The target was the probable Fe(2+)-trafficking protein of Koribacter versatilis.

Target sequence: MAHMVKCVKLGREAEGLEEPPFDSELGQKIYNNVSAEAWRGWTEHQKMLLNEYRLQPWKKEHQEFLVQQMEAYFFGEGSEAPKEFVPPSH

Starting nanobody, numbered sequentially: QLQLVESGGGLVQAGGSLRLSCTASGSAWLMGWFRQGPGKEREFVAVIILDLRETYYVDSVKGRFTISRDNAKNTLYLQMNSLKSEDTAVYYCAAASSYDSSDKFYWGKGTRVTVSS

A model of the two together, with the target as the first chain:
């Protein structure tokens, strides 16, 4: 049976994800509050961020940037992207 | 706990090929390969963001190595062609199960690749 959520991004009830998208408190928060449709929007947004900022996703600082962007994208609270994110040289 | 098991390492002549495999026991958003050569620090080789199928390579292997995933088998591959002696290393499969626990990369035990001339 489909998992239904009151999606915070869409502002309505919608079909949620089948499981948390990753293993953490944030992953659980998304599972409980974000629809599959809204999650797909984030995956496209993430792709744009990776390209625009030339992120190296295996690096801690770049993962932290993605977490901040994910929190802002869905919840719009508590975290803001740095005004200027500059990837480390090398 | 995410468990990673590598295989496919061995001894190969320069110019030859090997294919490394890594089977994962669970889900991850990022998987990849790192290597540690004699007397060197562990270095990035290749990673893939699984949902996006976005791949990244260190420059020294670009064009020679290919990372890929078999979703049905939950198995990550590294196809290594045109091998050079400088590719000699222990190759580690790595995975991140979460964006916000980057200090918790899961690692396999490693598989040794030796490239002889």
């Amino acid at each position: 049976m489909a998992h239904m959520v009151k999606c915070v991004k869409l502002g309505r009830e919608a079909e949620g994800l089948e499981e948390p998208p990753f293993d953490s408190e944030l992953g659980q928060k998304i599972y409980n509050n974000v629809s599959a449709e809204a999650w797909r929007g984030w995956t496209e947004h993430q792709k744009m961020l990776l390209n625009e900022y030339r992120l190296q996703p295996w690096k801690k600082e770049h993962q932290e940037f993605l977490v901040q962007q994910m929190e802002a994208y869905f919840f719009g609270e508590g975290s803001e992207a740095p005004k200027e994110f500059v990837p480390p040289s090398h | 706990q995410l468990q990673l098991v590598e295989s496919g390492g061995g001894l190969v002549q320069a110019g030859g090929s090997l294919r490394l495999s890594c089977t994962a026991s669970g889900s991850a958003w990022l998987m990849g390969w790192f290597r540690q050569g004699p007397g060197k620090e562990r270095e990035f080789v290749a990673v893939i963001i699984l949902d996006l199928r976005e791949t990244y390579y260190v420059d020294s292997v670009k064009g020679r190595f290919t990372i890929s995933r078999d979703n049905a088998k939950n198995t990550l591959y590294l196809q290594m062609n045109s091998l050079k002696s400088e590719d000699t290393a222990v190759y580690y499969c790595a995975a991140a199960s979460s964006y916000d626990s980057s200090d918790k990369f899961y690692w396999g035990k490693g598989t040794r690749v030796t490239v002889s001339s």

Binding was never measured; all structures and outcomes described here are computed predictions.

The predicted effect of W29Y+S97Y on binding was negative. The binder's Trp29 had rested against target Pro57 and Gln63, whereas tyrosine instead hydrogen-bonded to target Gln46. Binder position 97 lost its backbone hydrogen bond to target Asp23, and its new ring only grazed Phe22. Either mutation could have been responsible, and the starting design remained the current lead.

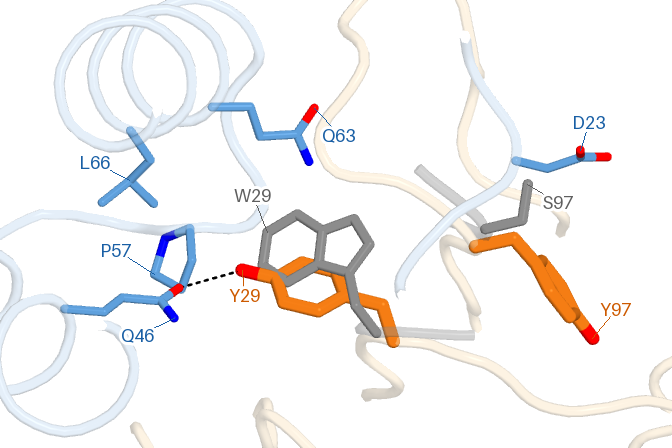
W29Y+S97Y near target Asp23, Gln46, Pro57 and Gln63, with old side chains gray, new ones orange and target residues blue. Dashes in these pictures mark polar contacts in a single prediction; a bond that most other predictions lack is treated as absent in the text.

With Y99L+S102D in place, the binder was predicted to outbind the starting design. Leucine gave up Tyr99's hydrogen bond to target Gln46 and its contact with Met70, but kept Phe22 and Leu66 and added Gln63 and Val67. An aliphatic side chain may suit this largely nonpolar patch. Binder residue 102 made no lasting contact in either form, although neighboring Asp103 gained a salt bridge to target Lys60. Both mutations were carried forward.

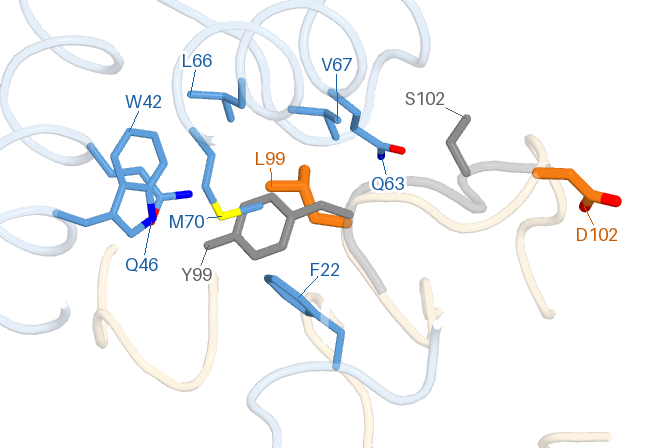
Y99L+S102D, with target Phe22, Gln46, Gln63, Leu66 and Val67.

What W29Y+E54M+D103S produced was essentially unaltered predicted binding. Tyr29 again traded packing for a hydrogen bond to target Gln46. Met54 kept the glutamate's contact with target Lys47 and also reached Leu50, while Ser103 exchanged the salt bridge to target Lys60 for a hydrogen bond to Gln63. Gains and losses may have canceled, and the current lead stood.

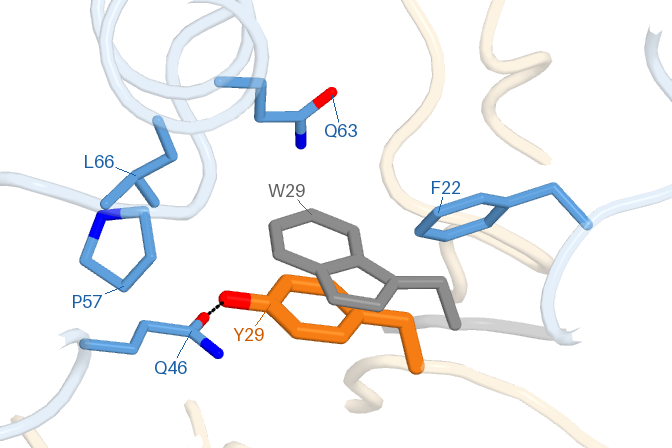
W29Y beside target Gln46, Gln63 and Leu66.

The modelled effect of V47W+S98M+L99W on binding was severely detrimental. The nanobody shifted on the target. Trp99 left target Phe22, Gln63 and Leu66 for Ser24 and Leu26, and Met98 moved from target Phe22 to the helix bearing Gln63, Glu64 and Val67. Trp47 added a hydrogen bond to the backbone of target Pro57, but binder Leu30 and Phe34 lost their respective contacts with Pro57 and Trp58. The combined bulk probably did not fit the original arrangement, and the variant was dropped.

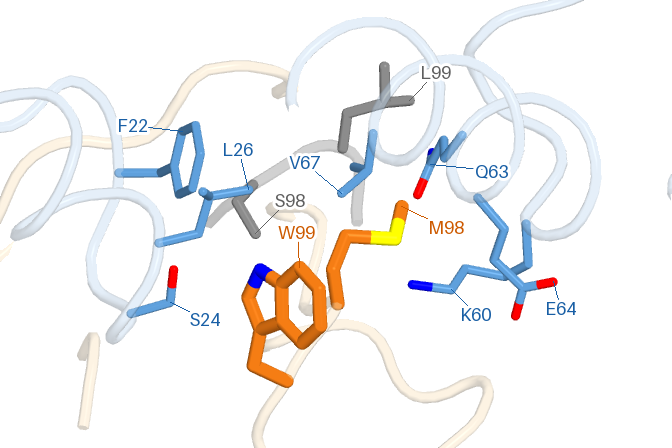
L99W+S98M near target Phe22, Ser24, Leu26 and Val67, with the old binder laid onto the new pose.

After W29Y+D102S+D103S, the computed affinity was about the same, leaving the current lead unchanged. Tyr29 bonded to target Gln46 as before, and both serines merely brushed target Lys60. The salt bridge from binder Asp103 had now been removed twice without net cost, suggesting that it was dispensable, as exposed ion pairs often are.

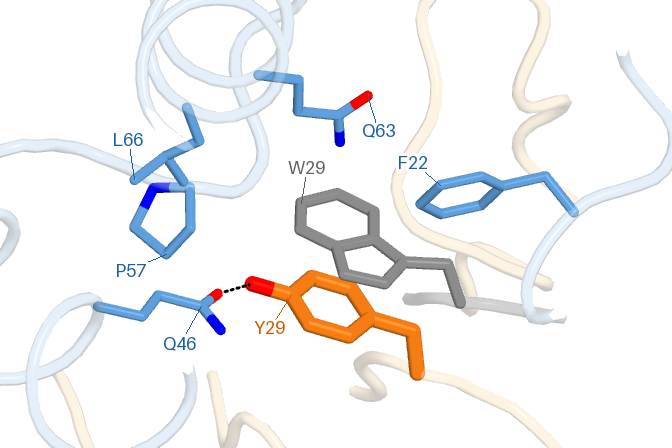
W29Y among target Phe22, Gln46, Pro57 and Gln63.

With E54M+S101Y+D103S, the binder was predicted to bind more tightly. Ser101 had made no stable contact, but tyrosine lay against Val67, Gln68 and Glu71 of the target helix and hydrogen-bonded to Glu71. Met54 again reached target Leu50, Ser103 gave up the salt bridge, and binder Trp29 gained a hydrogen bond to target Gln46. E54M+D103S had been neutral alongside W29Y, which pointed toward Tyr101 without isolating it. This variant became the current lead.

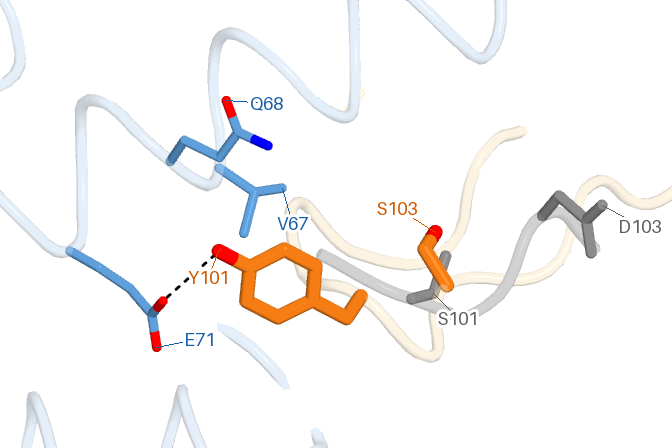
S101Y+D103S with target Val67, Gln68 and Glu71, the old binder superimposed on the new pose.

The expected effect of I49V+Y101F on binding was neutral. The shorter Val49 retained target Pro57 but lost Leu50. Phe101 stayed against target Val67 and Gln68 and bonded to Lys60 through its backbone, yet lacked the hydroxyl that had engaged Glu71. That hydroxyl therefore seemed inessential. Neither mutation was kept.

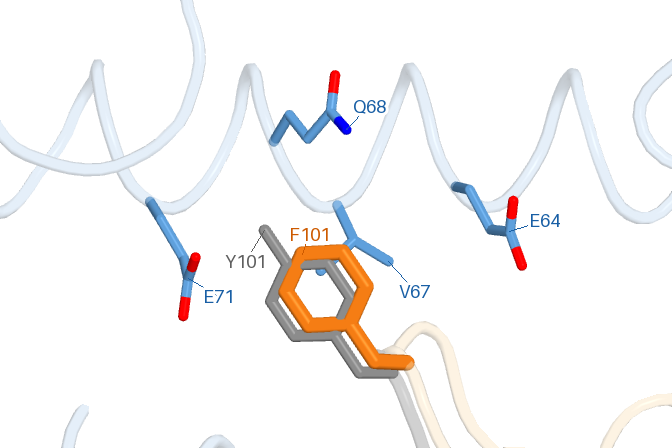
Y101F alongside target Glu64, Val67, Gln68 and Glu71.

With L50I+D51S+A96L in place, the modelled binder appeared to outbind the current lead, and replaced it. Binder positions 50 and 51 had no persistent target contact before or after. Leu96 packed against target Gln63, which alanine had scarcely reached; meanwhile binder Trp29 left Gln63 and binder Leu30 regained target Trp58. Better filling of the space beside Gln63 was a plausible cause, though indirect effects of the other two mutations could not be excluded.

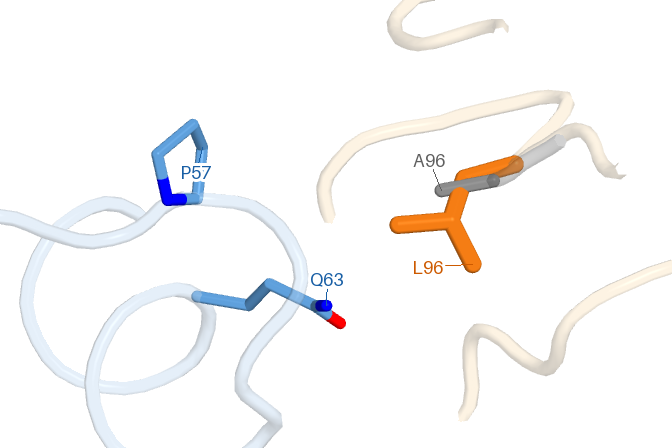
A96L near target Pro57 and Gln63.

What W29Y+D102N+F105W produced in the prediction was much the same binding. Tyr29 preserved the hydrogen bond to target Gln46 but lost tryptophan's packing against Phe22, Pro57 and Leu66. Asn102 made no consistent contact, and Trp105 met target Trp58 as phenylalanine had. The contacts did not explain why the lost packing cost so little. The current lead was retained.

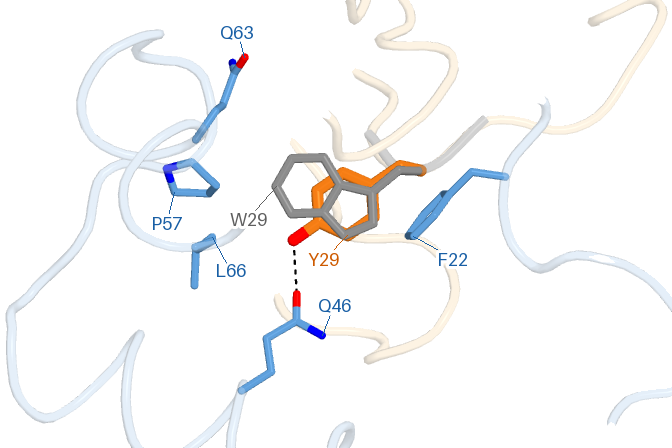
W29Y with target Phe22, Gln46, Pro57 and Leu66.

The computed effect of W29Y+Y101P+K104E on binding was neutral, and the variant was set aside. Tyr29 again kept only its hydrogen bond, and binder position 104 held no contact with either charge. Pro101 maintained the backbone hydrogen bond to target Lys60 and the contact with Val67, while losing Glu64, Gln68 and Glu71. This argued against a strict need for an aromatic ring there.

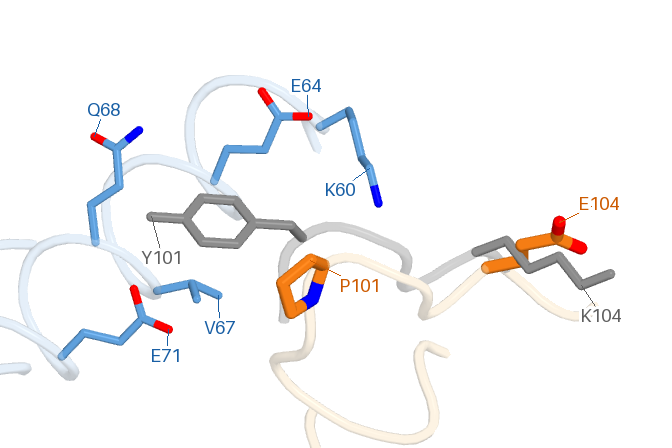
Y101P+K104E, with target Lys60, Glu64, Val67, Gln68 and Glu71.

After I49V+S97E+S98A, the predicted affinity was effectively unchanged. Val49 again fell short of target Leu50. Glu97 lost serine's marginal contact with target Phe22, while Ala98 leaned on that ring as Ser98 had, suggesting that a small side chain sufficed. None of these mutations was carried forward.

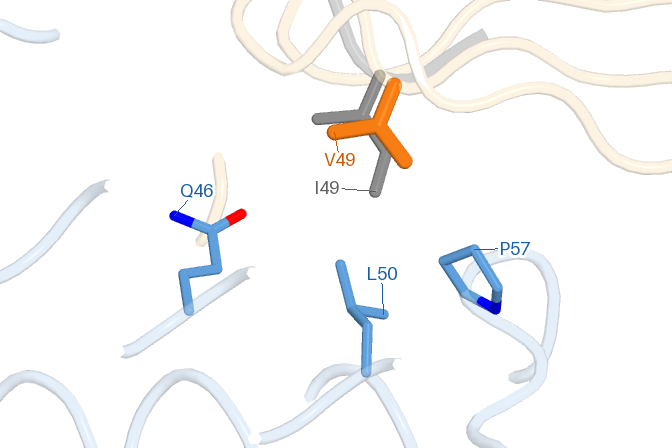
I49V beside target Gln46, Leu50 and Pro57.

With L99Y+Y101H+S103D, the binder was expected to bind far less tightly. The mutations replaced Leu99, which had touched target Phe22, Gln63, Leu66, Val67 and Met70, and both residues whose backbones bonded to target Lys60. The variant could not be placed reliably on the target, so no new contacts could explain the loss. Tyr99 and Asp103 had coexisted in the starting binder, suggesting that His101 or the changed context was responsible. The current lead stood.

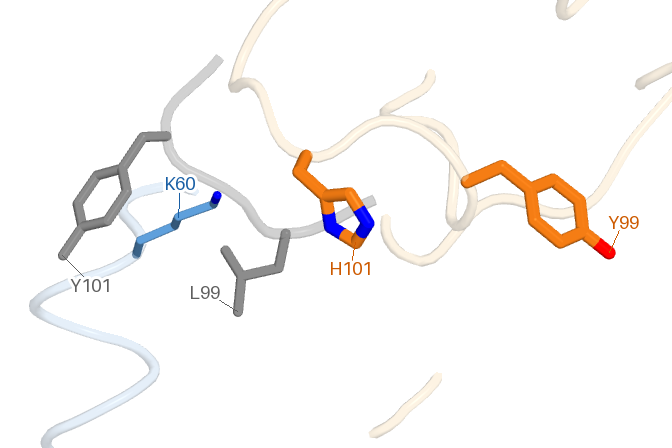
Y101H+L99Y and target Lys60, with the old binder overlaid on the new pose.

The modelled effect of I49V+S97E+S98R on binding was slightly negative. Val49 and Glu97 behaved as before, and Arg98 still touched target Phe22. Only arginine distinguished this variant from the neutral one containing Ala98, so a long, charged side chain was perhaps less suitable beside that ring. The variant was not kept.

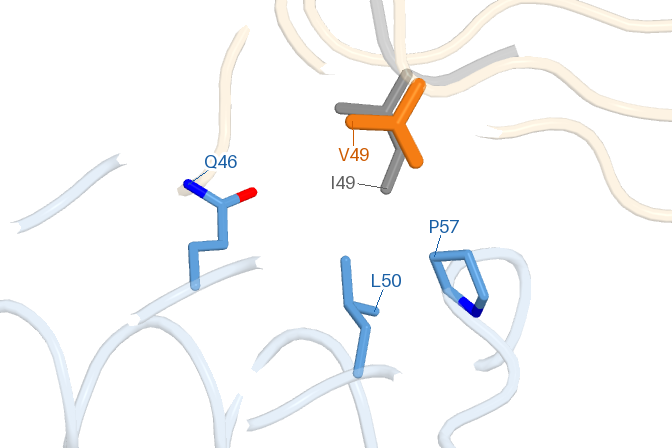
I49V and the target residues Gln46, Leu50 and Pro57.

With L96F+L99I+D100W in place, the binder was predicted to underperform the current lead by a wide margin. Phe96 still met target Gln63, but Ile99 held only Gln63 and Leu66. Target Phe22, Val67 and Met70 passed to Trp100, whose aspartate predecessor had only skimmed the surface. Binder Trp29 also lost its hydrogen bond to target Gln46, and binder Leu30 and Leu52 lost contacts. Added bulk and the β-branch of isoleucine may have disturbed the fit, but their effects could not be separated.

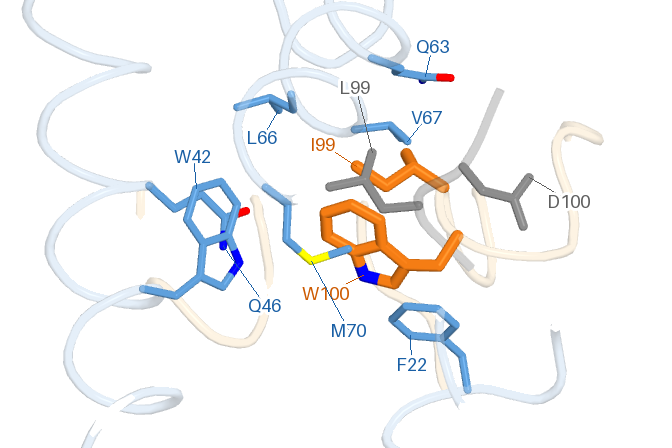
L99I+D100W among target Phe22, Gln63, Leu66, Val67 and Met70.

The best design combined Y99L+S102D, E54M+S101Y+D103S and L50I+D51S+A96L. It had a confidently modelled interface and was predicted to bind far better than the starting nanobody.

Final sequence: QLQLVESGGGLVQAGGSLRLSCTASGSAWLMGWFRQGPGKEREFVAVIIISLRMTYYVDSVKGRFTISRDNAKNTLYLQMNSLKSEDTAVYYCAALSSLDYDSKFYWGKGTRVTVSS

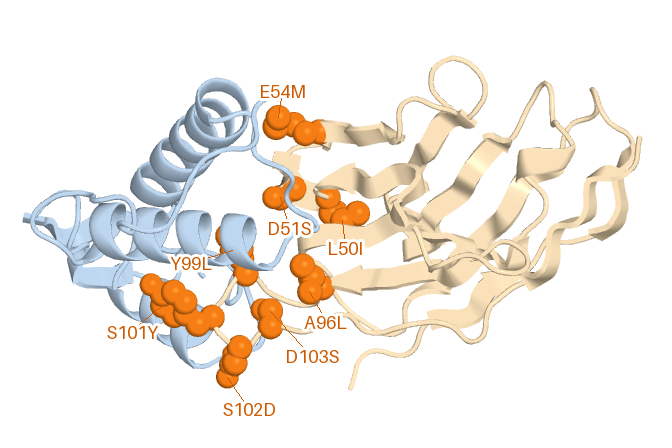
The final complex, with the target pale blue, the binder pale orange and side chains that differ from the start as orange spheres.

Overall, the predictions favored a largely hydrophobic binding surface. Binder Leu30, Phe34, Phe44, Val47, Tyr56 and Phe105 gathered around target Trp58, while binder Ile49, Leu52 and Met54 covered the target helix from Thr43 to Leu50. On the other contacted helix, the favored designs placed Leu96 against target Gln63, Leu99 among Leu66, Val67, Met70 and nearby Phe22, and Tyr101 over Val67. Phenylalanine or proline was tolerated at binder position 101, tyrosine usually at 29, and alanine at 98, and a salt bridge to target Lys60 appeared unnecessary. The predictions mildly disfavored arginine at 98 and strongly disfavored all three combinations that replaced Leu99, two of which also added bulk immediately beside it.